Editing a nanobody against a helix-turn-helix domain-containing protein

The target was a helix-turn-helix domain-containing protein, with the sequence: MSEELAIARRAVQLYAETHPRPVHVTQTQAAEMLGITARTVHTLVRTGKLKLNGLGRIPIAQIDELIAARNA

The starting nanobody, numbered sequentially rather than by an antibody scheme, was: QVQLVESVGGLVQPGDSLRLSCAASGPGFSKYDFAWFRQVPGKEREFVSHILFGVLTTYADSVEGRFTISRDSAKRTVYLQMNTLAPEDTAAYYCAASNQKYFDMDDTESYQSWGQGTLVTVSS

The two are predicted to dock like this:
């Protein structure tokens, strides 16, 4: 591996490690992240399949779990 | 794109149960979301059930509590367990799959892959 490629890879890793992800997202943001419509997200919230926190937002851990389940 | 083949349906009596299966072939099974729709002749296709991300299930009000959708990734198969069947459940049943962005679970245009359909008849 060239030194330039190794440096670039490390820079990307350091950036990802130092930029925290949001704790929770709006329903519109969740729809974008999951690749579904906002209407589908609303249905999932209404039926209890996605849960809102006290601010009316979706904790990002739920989004991560669904994405992981799709990739499994 | 994934190719879908439904199991043979059947003729049953009110109160009976029937399980449909939908075998999926082709690459990318894990990236698809799956649904069942049904159609009575002369009417538009009607949403029955959806399994999203392999784990989140939703149902049309008319079948909730009676029908269960499930998925078996090892067998690359989606199932619809239909309990307490009634004459109004008589229809051609279709499985469908989507891997497109911004799909709507109950909109037929959101699904790019469809099975051939299988007839379920519940005697009256």
């Amino acid at each position: 591996m060239s030194e330039e490629l190794a440096i670039a890879r490390r820079a990307v890793q350091l950036y990802a490690e130092t930029h925290p992800r949001p704790v929770h997202v709006t329903q519109t943001q969740a729809a974008e992240m999951l690749g579904i419509t906002a209407r589908t997200v609303h249905t999932l919230v209404r039926t209890g399949k996605l849960k809102l926190n006290g601010l009316g937002r979706i904790p990002i851990a739920q989004i991560d779990e669904l994405i992981a389940a799709r990739n499994a | 794109q994934v190719q879908l083949v439904e199991s043979v349906g059947g003729l049953v009596q009110p109160g009976d149960s029937l399980r449909l299966s939908c075998a999926a072939s082709g690459p990318g099974f894990s990236k698809y979301d799956f649904a069942w729709f049904r159609q009575v002749p002369g009417k538009e296709r009607e949403f029955v059930s959806h399994i999203l991300f392999g784990v989140l299930t939703t149902y049309a009000d008319s079948v909730e509590g009676r029908f269960t959708i499930s998925r078996d990734s090892a067998k690359r198969t989606v199932y619809l367990q239909m309990n307490t069947l009634a004459p109004e459940d008589t229809a051609a049943y279709y499985c469908a799959a989507s891997n497109q962005k911004y799909f709507d679970m109950d909109d037929t245009e959101s699904y790019q892959s469809w099975g051939q359909g299988t007839l379920v008849t519940v005697s009256s």

All structures and binding effects described here were computed, and only experiments could confirm them.

1. For the D33->S mutant, the predicted affinity held about steady. The edit replaced an acidic side chain in the binder's CDR1 with a small, neutral one. Neither version could be placed reliably on the target, so no contacts could be compared, and the starting design remained the template.

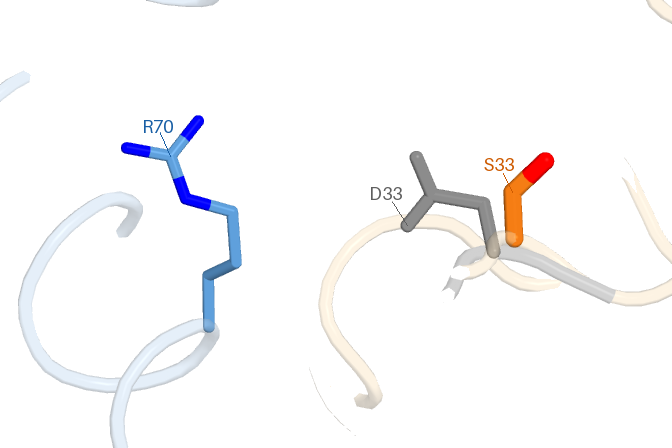
D33->S near target R70, with the old side chain in gray, the new one in orange and the target in blue. These views use one predicted model apiece and draw its polar contacts as dashes; the discussion ignores those that don't recur across predictions.

2. F53->D/K101->R, within the binder's CDR2 and CDR3, was predicted to disfavor binding. One edit traded an aromatic ring for a carboxylate, while the other preserved a positive charge. With both complexes still uncertain, contacts could not explain the decline, and the pair was dropped.

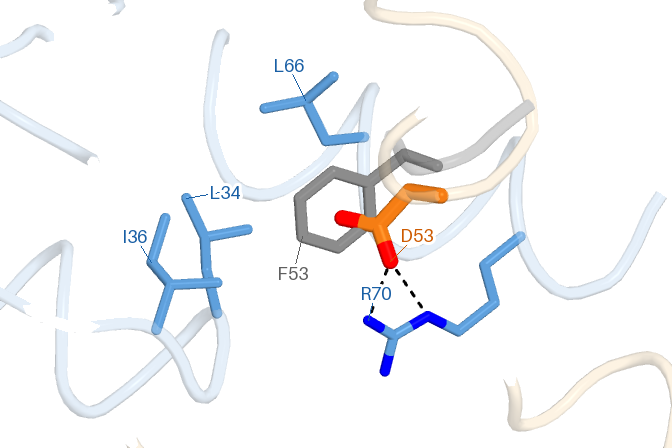
F53->D with target L34, I36, L66 and R70.

3. With F103->L, the computed affinity of the binder for the target rose. A well-defined complex now emerged, in which L103 of CDR3 made backbone-to-backbone hydrogen bonds with target G35 and T37, plus a backbone hydrogen bond to target T40. The smaller leucine may have let the loop approach closely enough to pair main chains. This mutant became the template.

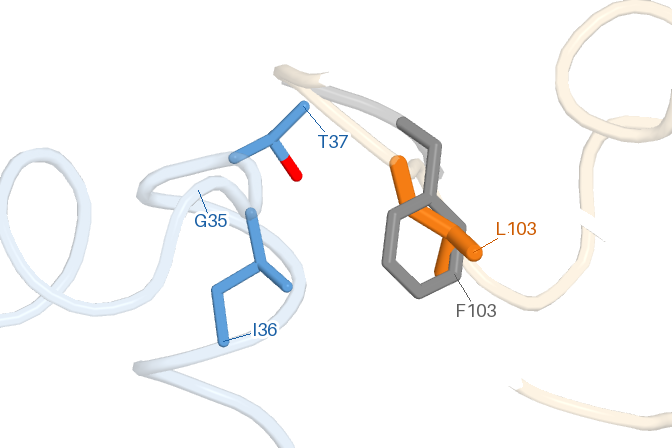
F103->L with target G35, I36 and T37.

4. With D106->Y, the modelled binder appeared to bind less tightly. In the template, D106 of CDR3 formed a salt bridge with R39 on a target helix. Tyrosine removed the charge, and the mutant had no dependable placement, suggesting that the ring did not compensate in this background. The template was retained.

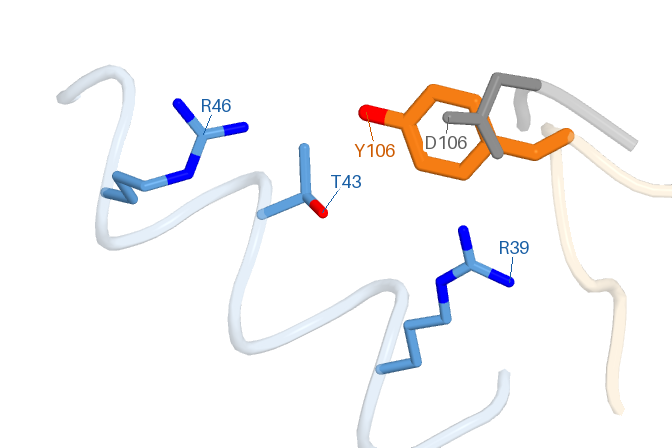
D106->Y with target R39, T43 and R46.

5. When L52->F/L56->E/D104->I was present, the binder's predicted hold loosened greatly. Binder L52 had grazed target T40 and L44, binder L56 had rested against target L44 and L66, and binder D104 had lain against target T37 while pairing with R39. No clear binding mode survived. A charge among leucines and a lost salt bridge were both plausible causes, and none of the edits was kept.

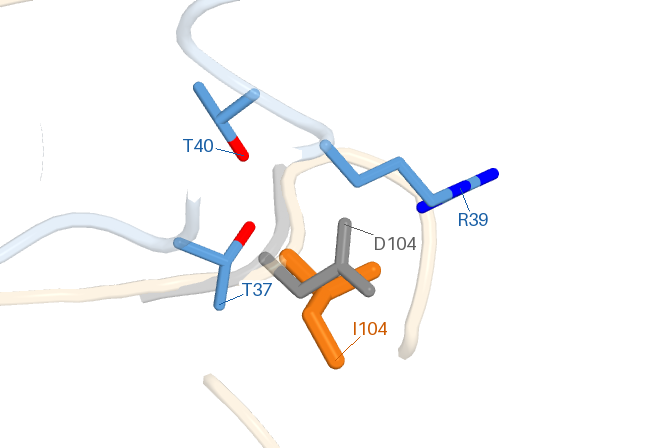
D104->I laid onto the earlier design's pose, with target T37, R39 and T40.

6. For the S30->A/Q100->I/D104->T mutant, the computed affinity declined steeply. Binder S30 and Q100 had only brushed target R70 and G35, respectively, whereas D104 had supplied a salt bridge to target R39. The complex became uncertain. Loss of that charge was the most obvious suspect, although the other edits could have contributed, and the template stood.

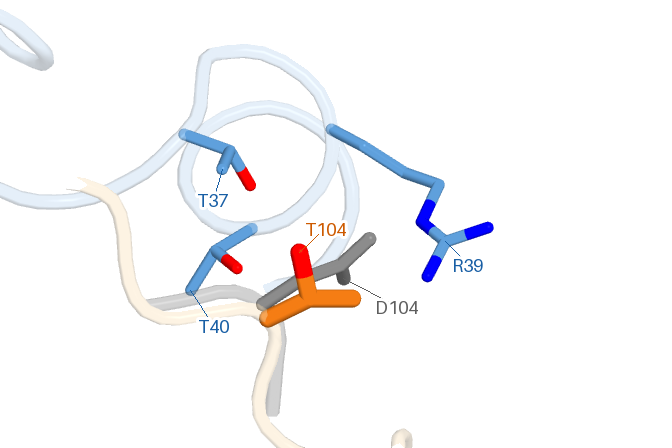
D104->T with target T37, R39 and T40.

7. Y102->D, within the binder's CDR3, was predicted to disfavor binding. The main-chain hydrogen bond to target G35 persisted with either side chain. Nearby, binder L103 gained a backbone hydrogen bond to target T37, while binder D104 lost its packing against that residue. These small shifts did not clearly explain the decline, and the edit was discarded.

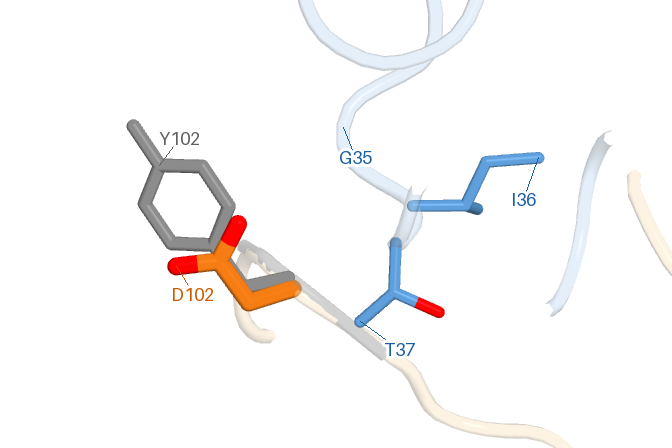
Y102->D with target G35, I36 and T37.

8. With S30->R/D106->Y, the predicted affinity fell. Where serine had skimmed target R70, binder R30 lay against target A72 and hydrogen-bonded to its backbone. Binder Y106 exchanged the salt bridge for packing against target R39 and T43 and a hydrogen bond to T43, and binder L52 settled onto target I36. The added contacts apparently did not repay the cost of the change, so the template was unchanged.

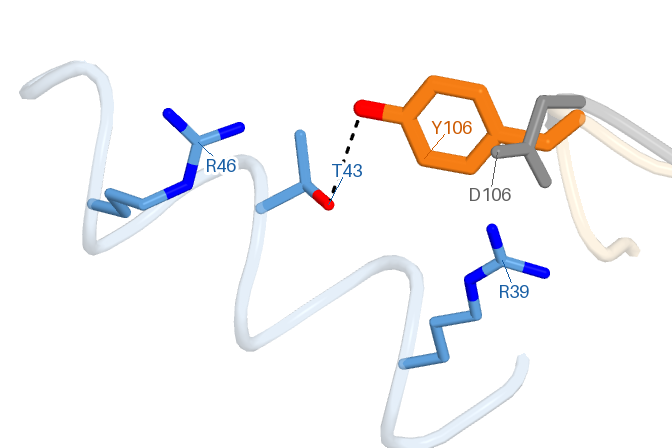
D106->Y with target R39, T43 and R46.

9. With D104->T/D106->V, the modelled binder appeared to bind far less tightly. Both aspartates had formed salt bridges with target R39, and their neutral, branched replacements left the binder without a reliable position. Leaving the arginine with neither acidic partner probably accounted for much of the loss. Both edits were dropped.

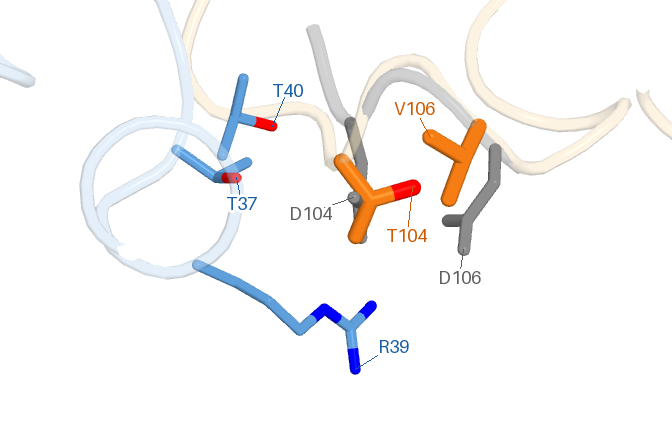
D104->T/D106->V with target T37, R39 and T40.

10. When D104->T alone was present, the binder's predicted hold loosened. Threonine could not reproduce the salt bridge to target R39, and the complex was again poorly defined, so aspartate stayed. The loss was smaller than in mutants 6 and 9, implying that their accompanying edits had done further harm.

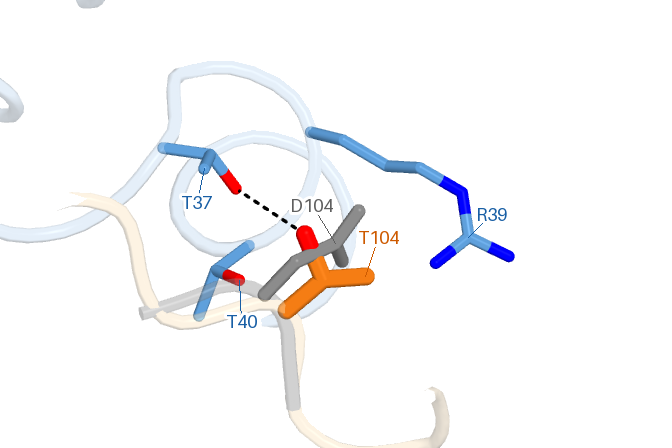
D104->T with target T37, R39 and T40.

11. For the F53->D mutant, the computed affinity declined sharply. The ring of binder F53 had nestled against target L34, L66 and R70, whereas the aspartate version gave no trustworthy complex. A short, charged group probably suited this leucine-lined patch poorly, even with an arginine nearby. The template kept its phenylalanine.

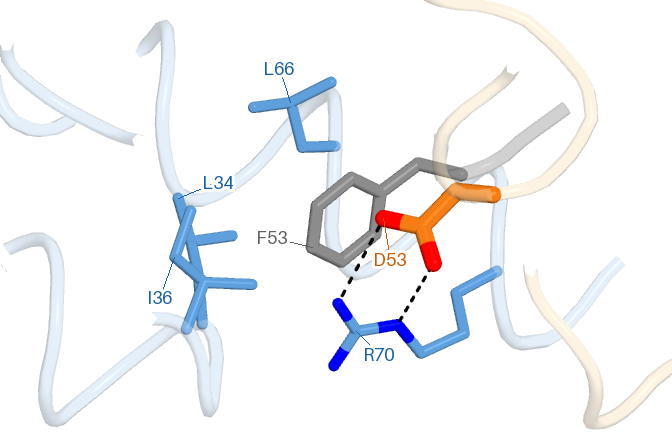
F53->D with target L34, I36, L66 and R70.

12. S30->W, within the binder's CDR1, was predicted to disfavor binding. Serine had made glancing contact with target R70, and the much larger tryptophan merely skimmed R70 and N71. Binder V55 gained packing against target A69. The contacts offered no clear reason for the loss, and the edit was not kept.

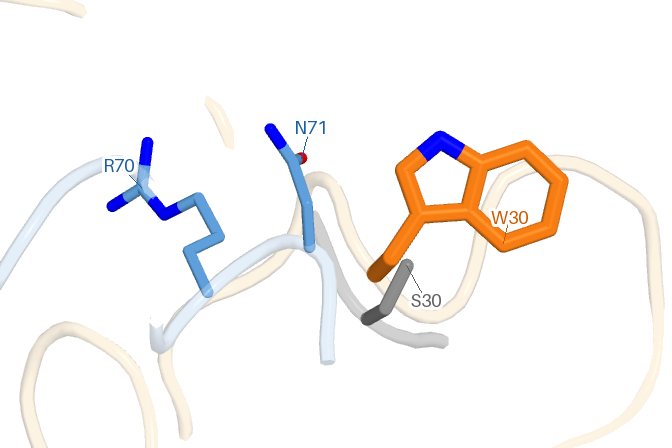
S30->W with target R70 and N71.

13. With F53->M/T57->R, the computed affinity fell a long way. Methionine removed the ring from target L34, L66 and R70, while arginine added positive charge where binder T57 had lightly met target K49. Either poorer packing or charge repulsion could explain why no clear complex remained. The template was retained.

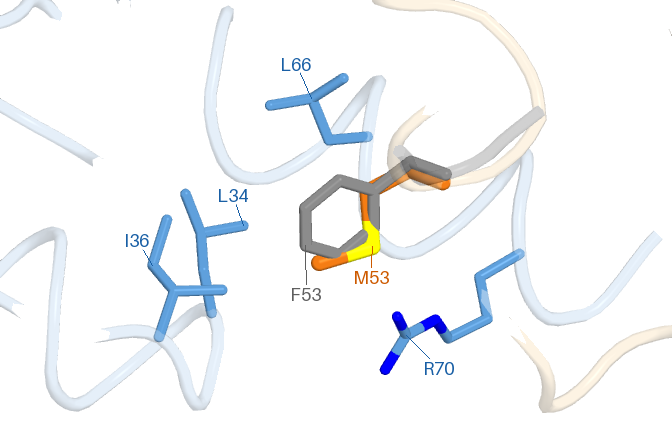
F53->M with target L34, I36, L66 and R70.

14. With T58->V/D106->N, the modelled binder appeared to bind less tightly. Binder V58 kept faint contacts with target T43 and L44 but lost that with T47, and binder N106 only brushed target R39. New packing of binder L52 against target L44, and of binder V55 against target A69, apparently did not offset the missing salt bridge. Neither edit was carried forward.

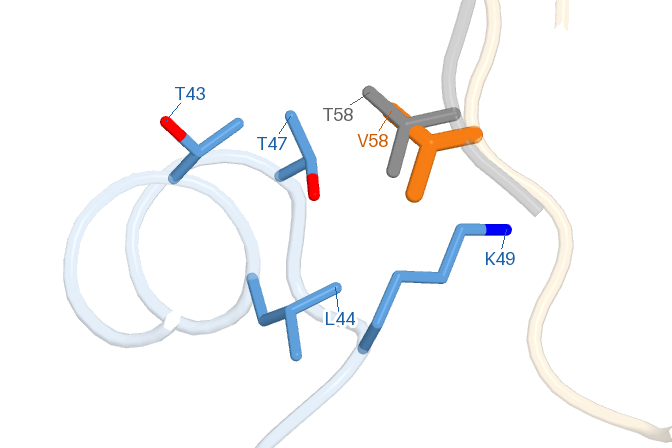
T58->V with target T43, L44, T47 and K49.

15. When F53->Y/M105->A was present, the binder's predicted hold tightened. Y53 preserved the ring's contacts, reached target I67 and hydrogen-bonded to the backbone of target L34. A105 gave up methionine's packing against target T43 but kept the backbone hydrogen bond to target T40. Binder L56 and T57 gained packing and a hydrogen bond, respectively, with target K49, and binder T58 closed against target T43. The new hydroxyl was a plausible contributor, although neither edit was tested alone. This mutant became the template.

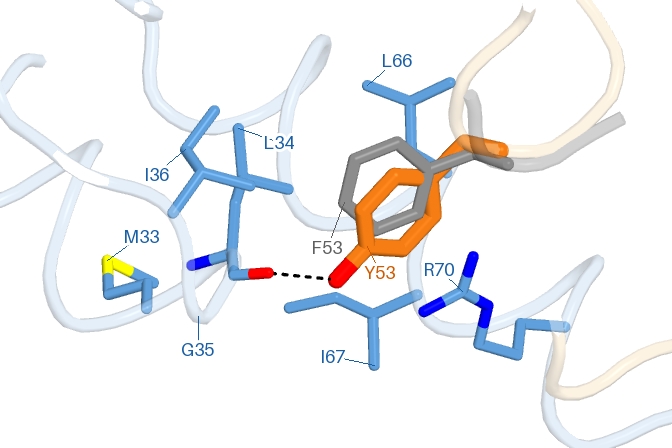
F53->Y with target residues including L34, L66, I67 and R70.

16. For the D33->E/Y53->M mutant, the predicted affinity declined severely. Binder D33 had formed a salt bridge with target R70, which also lay against binder Y53. Glutamate lengthened the acidic side chain, methionine removed both ring and hydroxyl, and the placement became unreliable. As in mutant 13, methionine was suspect but not isolated. Both edits were discarded.

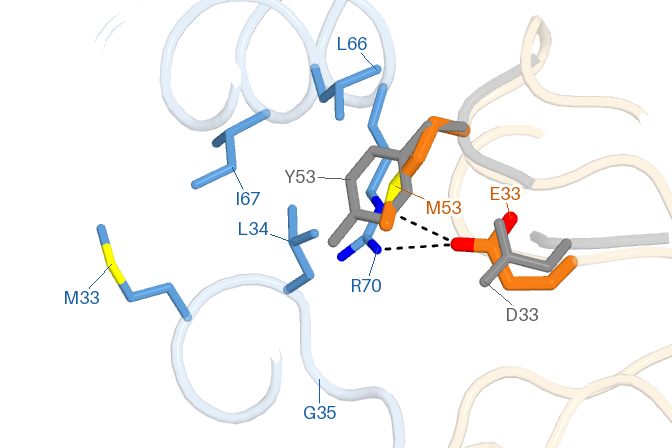
D33->E/Y53->M with target residues including L34, L66, I67 and R70.

17. S30->R/Y102->G/D106->Y, within the binder's CDR1 and CDR3, was predicted to favor binding strongly. R30 made only light contacts with target A69, R70 and A72, and G102 retained the main-chain hydrogen bond to target G35. Y106 replaced the salt bridge with packing across target R39, T40 and T43, while binder L103 lost its hydrogen bond to T40. The contacts alone did not explain so large a gain. Since two of these edits had fared poorly in mutant 8, the flexibility of glycine, the Y53/A105 background or both may have helped accommodate them. This mutant became the template.

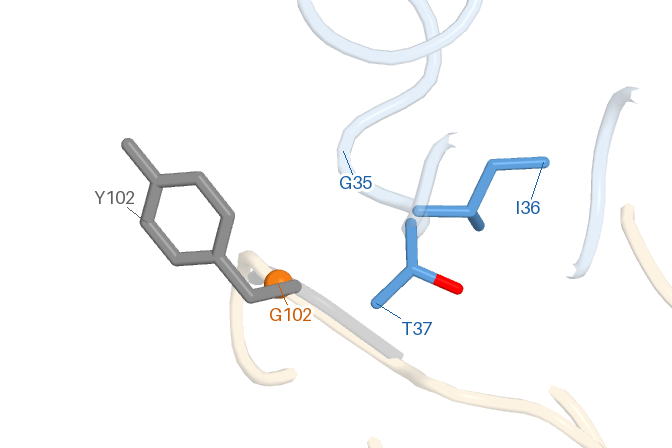
Y102->G with target G35, I36 and T37.

18. With D33->Y/L103->W, the computed affinity fell steeply. Tyrosine removed the charge that had paired with target R70, and tryptophan added bulk where leucine had fitted against target I36, between backbone bonds to G35 and T37. No credible complex remained. Crowding would agree with the earlier preference for leucine over phenylalanine, but the two edits were not separated, and neither was kept.

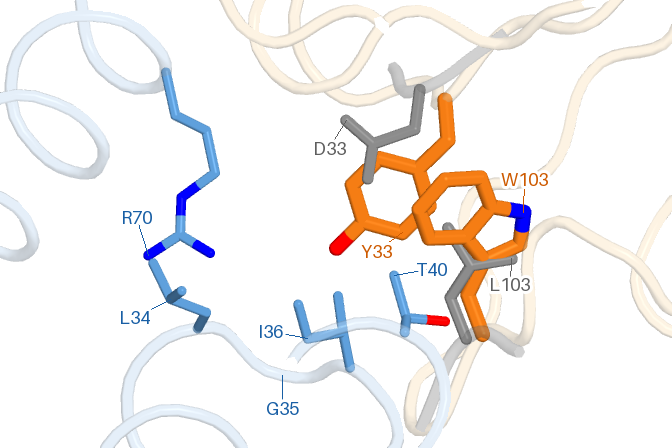
D33->Y/L103->W with target L34, G35, I36, T40 and R70.

The best design was mutant 17, which carried S30->R/F53->Y/Y102->G/F103->L/M105->A/D106->Y and was predicted to bind far better than the starting nanobody. Its sequence was: QVQLVESVGGLVQPGDSLRLSCAASGPGFRKYDFAWFRQVPGKEREFVSHILYGVLTTYADSVEGRFTISRDSAKRTVYLQMNTLAPEDTAAYYCAASNQKGLDAYDTESYQSWGQGTLVTVSS

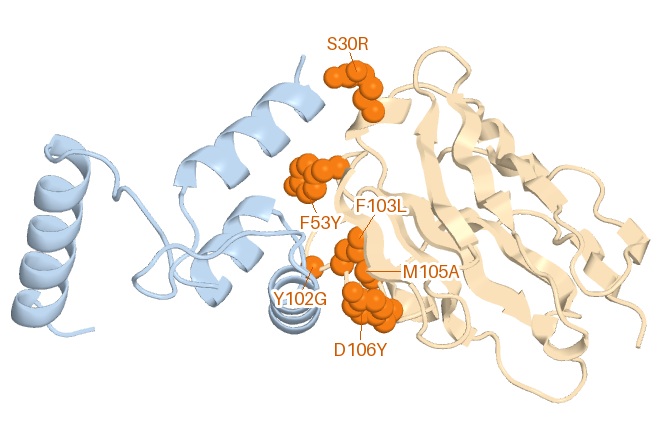
The final complex, with the target in pale blue, the binder in pale orange and side chains that differ from the start as orange spheres.

The predictions favored a binder whose CDR3 backbone, at positions 102, 103 and 105, hydrogen-bonded to target G35, T37 and T40. Leucine suited position 103, against target I36, and the small G102 and A105 succeeded in combination with other edits. In CDR2, the favored arrangement put an aromatic ring at 53, tyrosine in the best design, against target L34, L66, I67 and R70. Binder L52 and L56 covered neighboring hydrophobic surface, and binder T57 hydrogen-bonded to target K49. Aspartates at binder positions 33 and 104 met target R70 and R39, respectively.

The predictions disfavored removing the charge at 104 or the ring at 53 and, less certainly, adding bulk at 103 or charge at 56. Position 106 depended on its surroundings: aspartate was preferred in the earlier template, and tyrosine was favored only alongside R30, Y53, G102 and A105.